Scientist: The target is a RelE/ParE family toxin from a type II toxin-antitoxin system of Pseudomonadota. Its site is mostly helical, with adjoining strand and loops. The binder is an antibody Fv, numbered sequentially along each chain.

Target: MTDANPYKLRIPDELASFIRKLHPRIKKHVRYAFETILEDPYSGKALKDELEGLRTFRIKRYRVIYRINKKCSELEIVALGPRKNIYEDTFRIISK

Starting design: VH: EVQLVQSGAEVKKPGASVKVSCKASGYISPHGVMHWVRQAPGQGLEWMGRIRLSSGFTNYAQKFQGRVTMTRDTSISTAYMELSRLRSDDTAVYYCARDELDYWGQGTLVTVSS VL: QSVLTQPPSVSEAPRQRVTISCSGSSSNLELLDFHWYQQLPGKAPKLLIYYDDYRAAGVSDRFSGSKSGTSASLAISGLQSEDEADYYCAAEDLSTLTWVFGGGTKLTVL

Co-folded model of the target and the binder:
């Protein structure tokens, strides 16, 4: 994968506000995760069952939950947070 | 601590290319990124682009798209920036800097004159 | 295309306080955080402040950063002659992982 990346991130305002408040050490991990999925949108693991259509990318104790939007060339960031709550929190988000 | 040591000054003619190297010593994170920033004489800092050291994935400033190529050789912990089709207004000090631009190389003066 | 605007120069007397502004255009809504760099004559830039208001390791607490809306400020208290330098703000567009610098501000300590 050496071609120019056609994708850009779409980060909802509330999530962007949350990310801005994180400690710089954690932001560094978040930036790494965003760079990785921009480089290879399929690098995250595909989720199943009620979360089908979403992917998860692991960075230490955190998970980035995202959706690939091929039509718009976007990676939609759905949720970000510690692994122990993230899948339940994501389900609540997408069930609204 | 990380040290970034750049290749020496270069003098080039218009139309030529230049390739500047930046060798990192000390611990380098497998998630590391190297940036390239230039500064023309008496002018401000201008971000050119970045490269992920592990994969070679690049993001370039729009102004340099098509003229700049950033590469790296992980076996010798070295990043490279090549600028082609040089013009006199490409005369500048070229810096490498890591990650959030927290550590900088000493700079490489590139002079483009006819 | 994001643009960061800084005053070209500022000056203030020793032991006083100065602020340096950095304002983004409306296209800077993608920019999340501001970083500040000091460049002494003939030297590479040095990180002072990252993510709006965190001081880099080894940076004096005389330096502080703040942000309001799409504008950021660097404050330097207790000015010393060693503070004479060029100061740059920078920001990252997180959606594309690209960066932009402000035009720089020359600080003179009179």
């Amino acid at each position: 994968m050496t071609d120019a990346n056609p994708y850009k991130l779409r980060i909802p305002d509330e999530l962007a506000s949350f990310i801005r408040k994180l400690h710089p050490r954690i932001k560094k991990h978040v930036r790494y995760a965003f760079e990785t999925i921009l480089e290879d949108p399929y690098s995250g693991k595909a989720l199943k069952d009620e979360l089908e259509g979403l992917r998860t990318f692991r960075i230490k104790r955190y998970r980035v939950i995202y959706r690939i939007n091929k039509k718009c060339s976007e990676l939609e960031i759905v949720a970000l947070g510690p692994r122990k709550n993230i899948y339940e929190d994501t389900f609540r988000i997408i069930s609204k | 601590e990380v040290q970034l040591v750049q290749s020496g000054a270069e003098v080039k003619k218009p139309g030529a290319s230049v390739k500047v190297s930046c060798k990192a010593s000390g611990y380098i994170s497998p998630h590391g990124v190297m940036h390239w920033v230039r500064q023309a004489p008496g002018q401000g800092l201008e971000w050119m682009g970045r490269i992920r050291l592990s994969s070679g994935f690049t993001n370039y400033a729009q102004k340099f798209q098509g003229r700049v190529t950033m590469t790296r050789d992980t076996s010798i912990s070295t990043a490279y920036m090549e600028l082609s089709r040089l013009r006199s207004d490409d005369t500048a000090v070229y810096y490498c800097a890591r990650d959030e631009l927290d550590y900088w190389g000493q700079g490489t003066l590139v002079t483009v004159s006819s | 295309q994001s643009v960061l605007t800084q005053p070209p120069s500022v000056s203030e007397a020793p032991r006083q306080r100065v602020t340096i502004s950095c304002s983004g255009s409306s296209s800077n809504l993608e920019l999340l955080d501001f970083h500040w760099y000091q460049q002494l004559p003939g030297k590479a830039p040095k990180l002072l402040i990252y993510y709006d208001d965190y001081r880099a390791a080894g940076v004096s607490d005389r330096f502080s950063g703040s942000k309001s809306g799409t504008s950021a400020s660097l404050a330097i208290s207790g000015l010393q002659s060693e503070d004479e330098a060029d100061y740059y703000c920078a920001a990252e567009d997180l959606s594309t992982l690209t960066w932009v610098f402000g035009g720089g501000t020359k600080l003179t300590v009179l």

Colleague: All structures and outcomes here are computed, not measured, with each effect judged by comparing predicted interfaces.

Scientist: The first trial is light L32→D, in CDR-L1. The leucine rests against target R20.

Colleague: That is expected to reduce affinity. The aspartate only grazes R20, suggesting that packing is lost with no salt bridge in return.

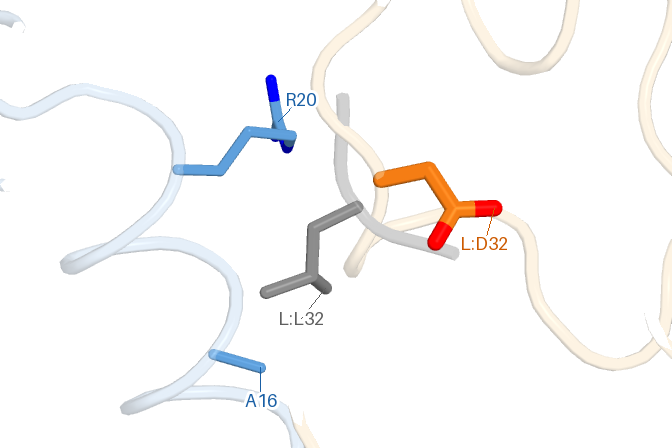
Light L32→D near target A16 and R20, with the old side chain gray, the new one orange and target residues blue. Throughout, dashed lines are the polar contacts of just the one model drawn; a bond that most other predictions lack is treated as absent in the text.

Scientist: What about heavy R52→Q, in CDR-H2? The arginine contacts target Y32, hydrogen-bonds to T36 and forms salt bridges with E35 and E39.

Colleague: Predicted affinity falls. Glutamine meets Y32 and hydrogen-bonds to E35, but this acidic patch probably prefers a positive charge.

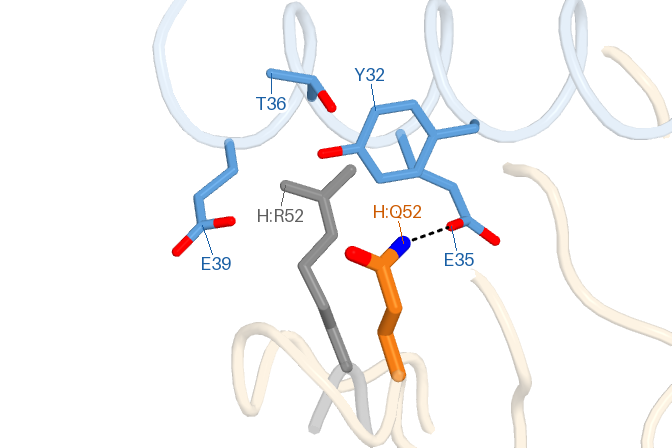
Heavy R52→Q beside target Y32, E35, T36 and E39.

Scientist: And heavy R52→Y, replacing that same arginine?

Colleague: This is expected to reduce affinity greatly. No reliable binding arrangement emerges; presumably a rigid, neutral ring cannot replace arginine's reach and charge.

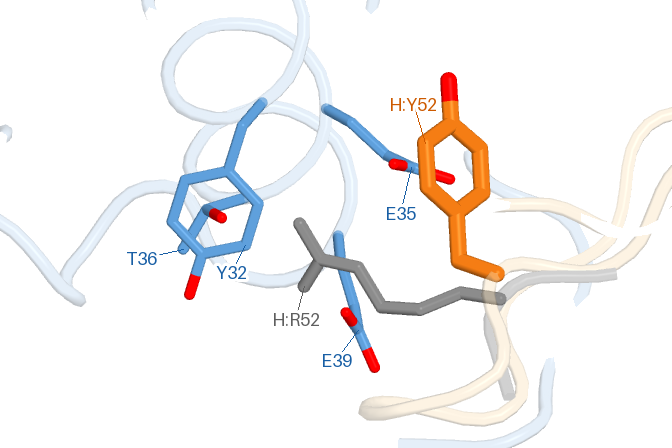
Heavy R52→Y laid onto the earlier pose, with target Y32, E35, T36 and E39.

Scientist: Light Y51→W changes a CDR-L2 tyrosine that lies against target P24 and K27 and hydrogen-bonds to R31.

Colleague: Expect lower affinity. Tryptophan adds contact with target K28 but loses the R31 bond. Light D33 gains a salt bridge to R31, while heavy R52 loses its bonds to target T36 and E39. The losses apparently dominate.

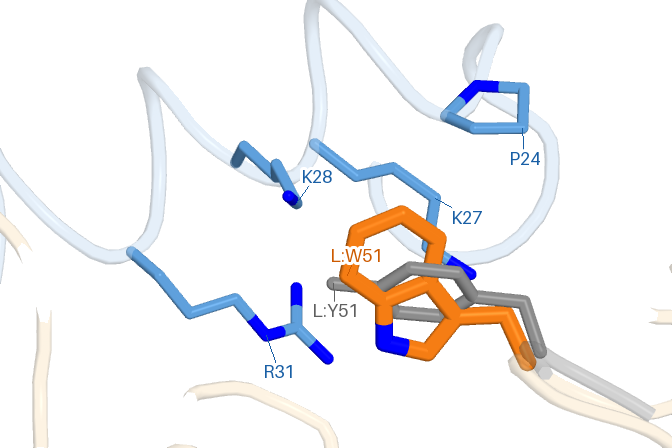
Light Y51→W among target P24, K27, K28 and R31.

Scientist: Take heavy S55→N, heavy F57→S and light L32→I together. S55 hydrogen-bonds to target E39, F57 covers target E35, L38 and E39, and L32 meets target R20.

Colleague: The combination is expected to reduce affinity. Heavy S57 now hydrogen-bonds to E39, while heavy N55 and light I32 hardly reach their partners. Losing the ring may matter, but no swap is isolated.

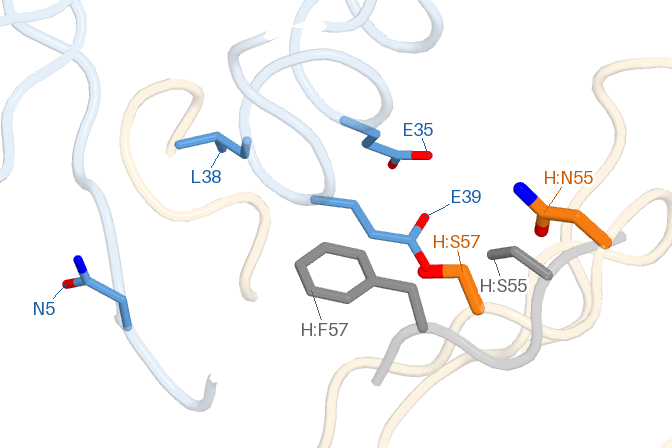
Heavy F57→S and S55→N near target N5, E35, L38 and E39.

Scientist: How about heavy F57→H with light Y51→E and S95→N? The rings make the contacts just described, and S95, in CDR-L3, shares a backbone hydrogen bond with target L9.

Colleague: Predicted affinity drops sharply. Without a dependable pose, contacts cannot explain why.

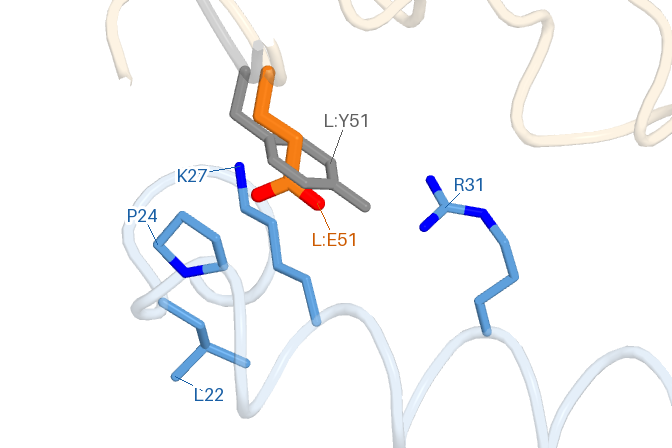
Light Y51→E laid onto the earlier pose, with target L22, P24, K27 and R31.

Scientist: Heavy D99→W replaces a CDR-H3 aspartate that just brushes target K28.

Colleague: The swap is expected to reduce affinity. Tryptophan finds no lasting contact, and an acid may better suit the nearby lysine.

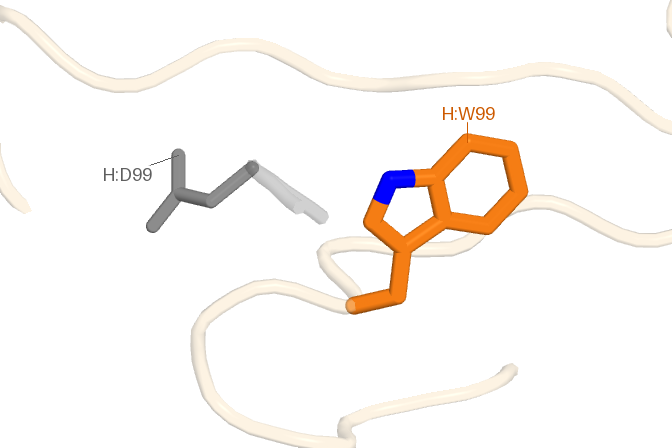
Heavy D99→W, with the old binder laid onto the new pose.

Scientist: Next is heavy V33→P with light L31→F and T96→L. V33, in CDR-H1, grazes target E35; neither light residue touches the target consistently.

Colleague: Together they are expected to enhance affinity, and all carry forward in the best design so far. Light L96 settles against target K8, light F31 brushes R20, and heavy P33 skims Y32 and E35. Light L97 gains target F34, although heavy R52 loses its Y32 packing and heavy E100 its R31 salt bridge. Added nonpolar contact may explain the gain, but no single swap can be credited.

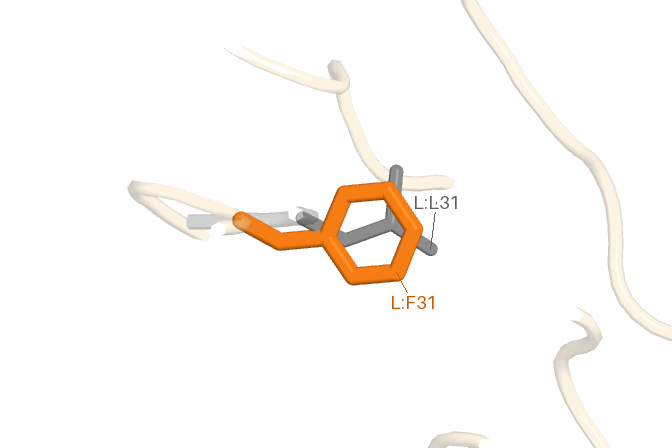
Close-up of light L31→F.

Scientist: From there, what about heavy G32→S with light F31→Y and L32→Y? G32 grazes target Y32, and both light residues now skim target R20.

Colleague: Affinity is expected to decline. Light Y31 contacts target A16 and I11, bonding to the latter's backbone, and light Y32 makes a backbone hydrogen bond with R20. Heavy S32 has no stable contact. These mostly added contacts don't explain the decline.

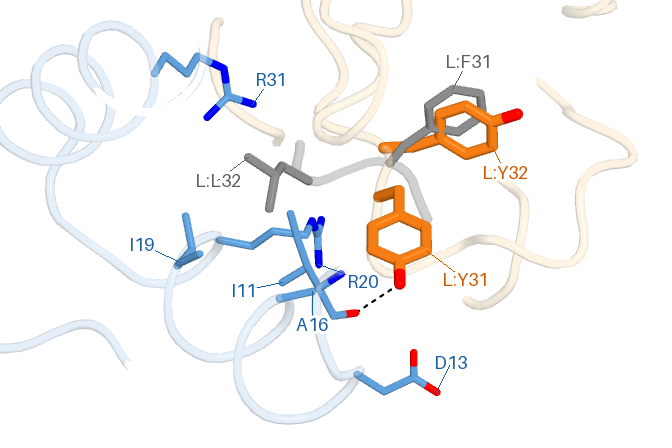
Light F31→Y and L32→Y near target I11, D13, A16 and R20.

Scientist: Consider heavy S55→R with light D33→Q and L94→F. S55 bonds to target E39, D33 forms salt bridges with target K27 and R31, and L94 touches target I11.

Colleague: That set is expected to reduce affinity. Light F94 keeps I11, heavy R55 merely brushes target D40, and light Q33 contacts target R20 and hydrogen-bonds to K27. Losing the salt bridges and the E39 bond plausibly contributes.

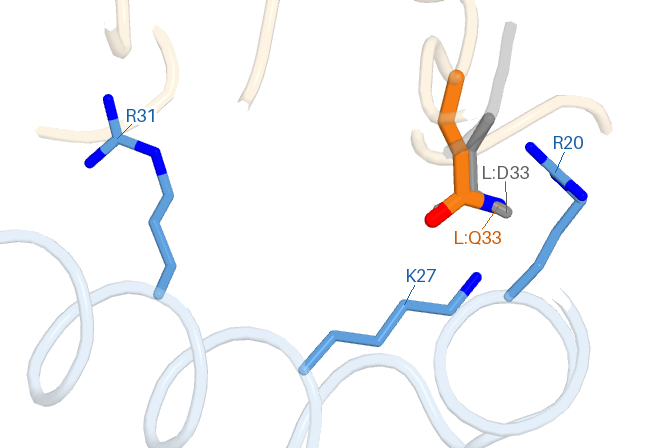
Light D33→Q beside target R20, K27 and R31.

Scientist: Light E92→W replaces a CDR-L3 glutamate that lies along target R31 and pairs with its charge.

Colleague: The prediction is reduced affinity. Tryptophan still touches R31 but cannot form the salt bridge. Other contacts shift, and heavy E100 pairs with R31 instead of target K28, apparently without compensating.

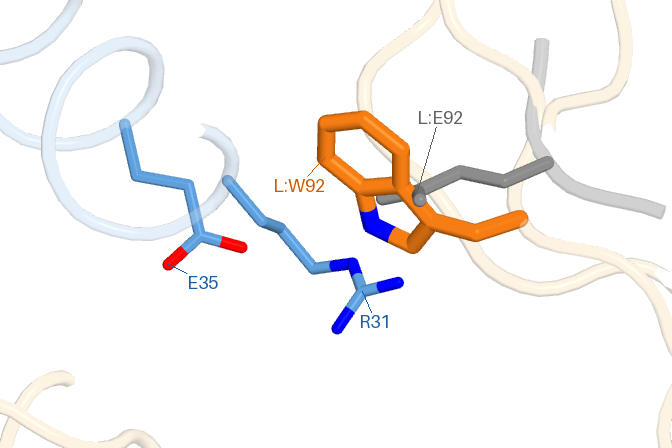
Light E92→W near target R31 and E35.

Scientist: What of light E30→D, L32→N and D33→Y? E30 sits near the like-charged target D13, L32 grazes target R20, and D33 pairs with target K27 and R31.

Colleague: They are expected to reduce affinity. Light D30 has no steady partner, N32 skims target A16, and Y33 leans on R20. The lost salt bridges may outweigh any relief from repulsion.

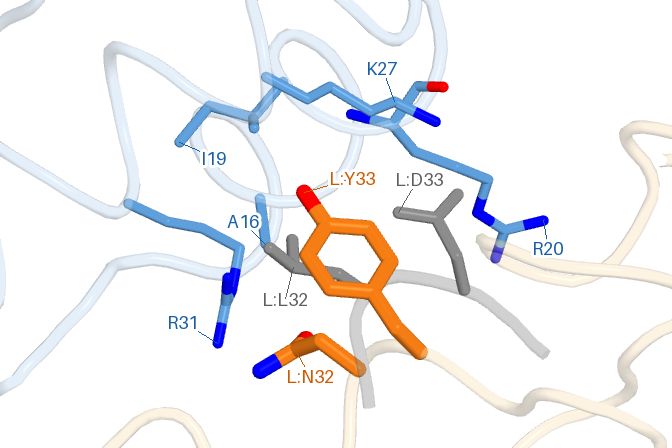
Light D33→Y and L32→N near target A16, R20, K27 and R31.

Scientist: Another trial joins heavy R52→L with light L94→I and S95→N. R52 engages target E35, T36 and E39, L94 meets target I11, and S95 bonds to the backbone of target L9.

Colleague: A large loss of affinity is predicted, with no trustworthy pose. That fits a need for the arginine, though the light swaps could contribute.

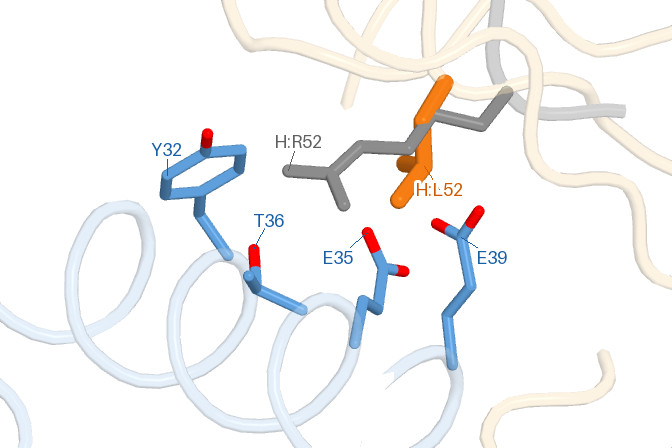
Heavy R52→L with target Y32, E35, T36 and E39.

Scientist: Light Y54→F removes the hydroxyl from a CDR-L2 ring resting on target P24.

Colleague: Expected affinity goes down. The ring stays on P24 and light L29 gains contact with target D13, so the contacts leave this unexplained.

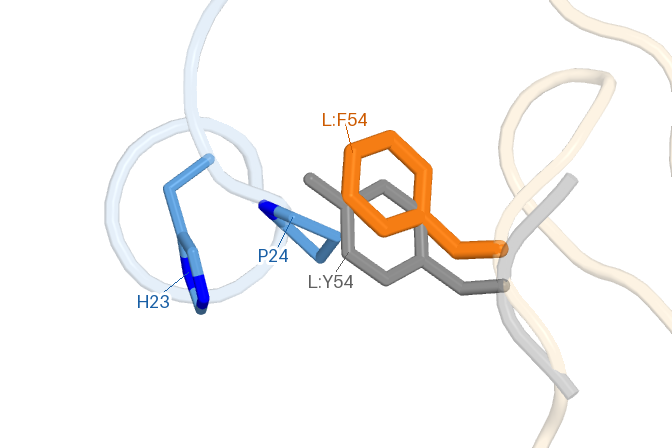
Light Y54→F beside target H23 and P24.

Scientist: Heavy E100→D shortens a CDR-H3 acid that forms a salt bridge with target K28.

Colleague: This is expected to enhance affinity, and it joins the best design so far. D100 only grazes target K28 and R31. However, heavy D99 now rests against target Y32, and heavy R52 gains a hydrogen bond to that residue's backbone and a salt bridge with target E35. The shorter acid may let other residues settle closer.

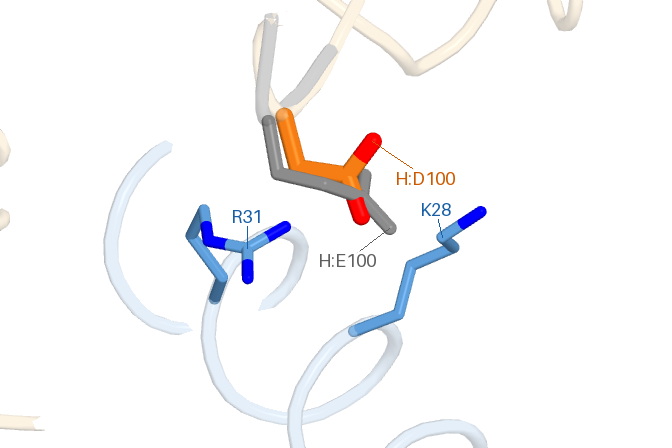
Heavy E100→D near target K28 and R31.

Scientist: And light L32→D on this background? The leucine's backbone now hydrogen-bonds to target R20.

Colleague: Here it is expected to reduce affinity greatly. Aspartate again scarcely reaches R20, and heavy R52 loses its newly gained bonds, suggesting a disturbance that spreads across the interface.

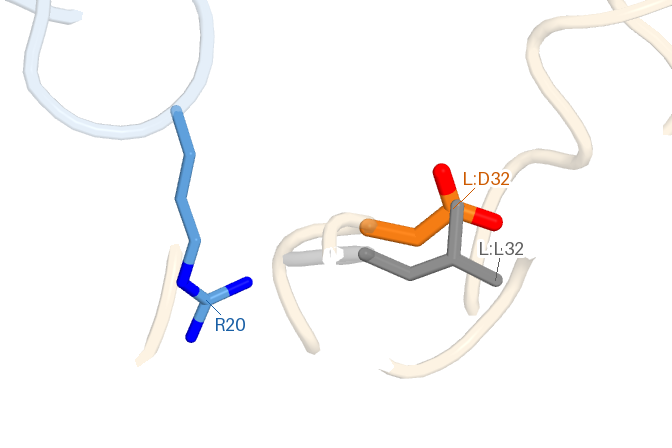
Light L32→D beside target R20.

Scientist: Which design is best overall?

Colleague: The one carrying heavy V33→P and E100→D with light L31→F and T96→L. Its predicted affinity is far above the start's, and its interface is modelled with confidence.

Final design: VH: EVQLVQSGAEVKKPGASVKVSCKASGYISPHGPMHWVRQAPGQGLEWMGRIRLSSGFTNYAQKFQGRVTMTRDTSISTAYMELSRLRSDDTAVYYCARDDLDYWGQGTLVTVSS VL: QSVLTQPPSVSEAPRQRVTISCSGSSSNLEFLDFHWYQQLPGKAPKLLIYYDDYRAAGVSDRFSGSKSGTSASLAISGLQSEDEADYYCAAEDLSLLTWVFGGGTKLTVL

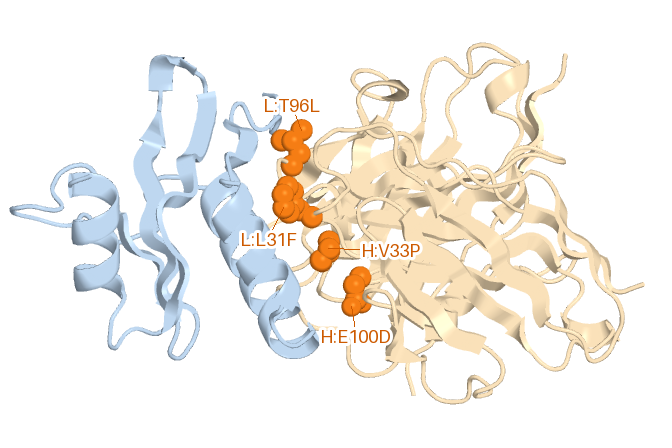
The final complex, target pale blue and binder pale orange, with side chains that differ from the start as orange spheres.

Scientist: So what does this target want from a binder?

Colleague: The predictions favor matched charges. Arginines at heavy 50 and 52 face the target's acidic E35 and E39 patch, supported by serine at heavy 55. Acids at heavy 99 and light 33, 52 and 92 face the target's basic R20, K27, K28 and R31, and the shorter acid is preferred at heavy 100.

Around these, they favor phenylalanine at heavy 57 over target L38, tyrosines at light 51 and 54 over target P24, and nonpolar side chains at light 31, 94, 96 and 97. Light S95 supplies a backbone bond to the target's strand.

They argue against replacing heavy R52, putting aspartate at light 32, or placing tryptophan at heavy 99, light 51 or light 92. An opposite charge nearby or a larger contact surface does not by itself ensure better predicted affinity.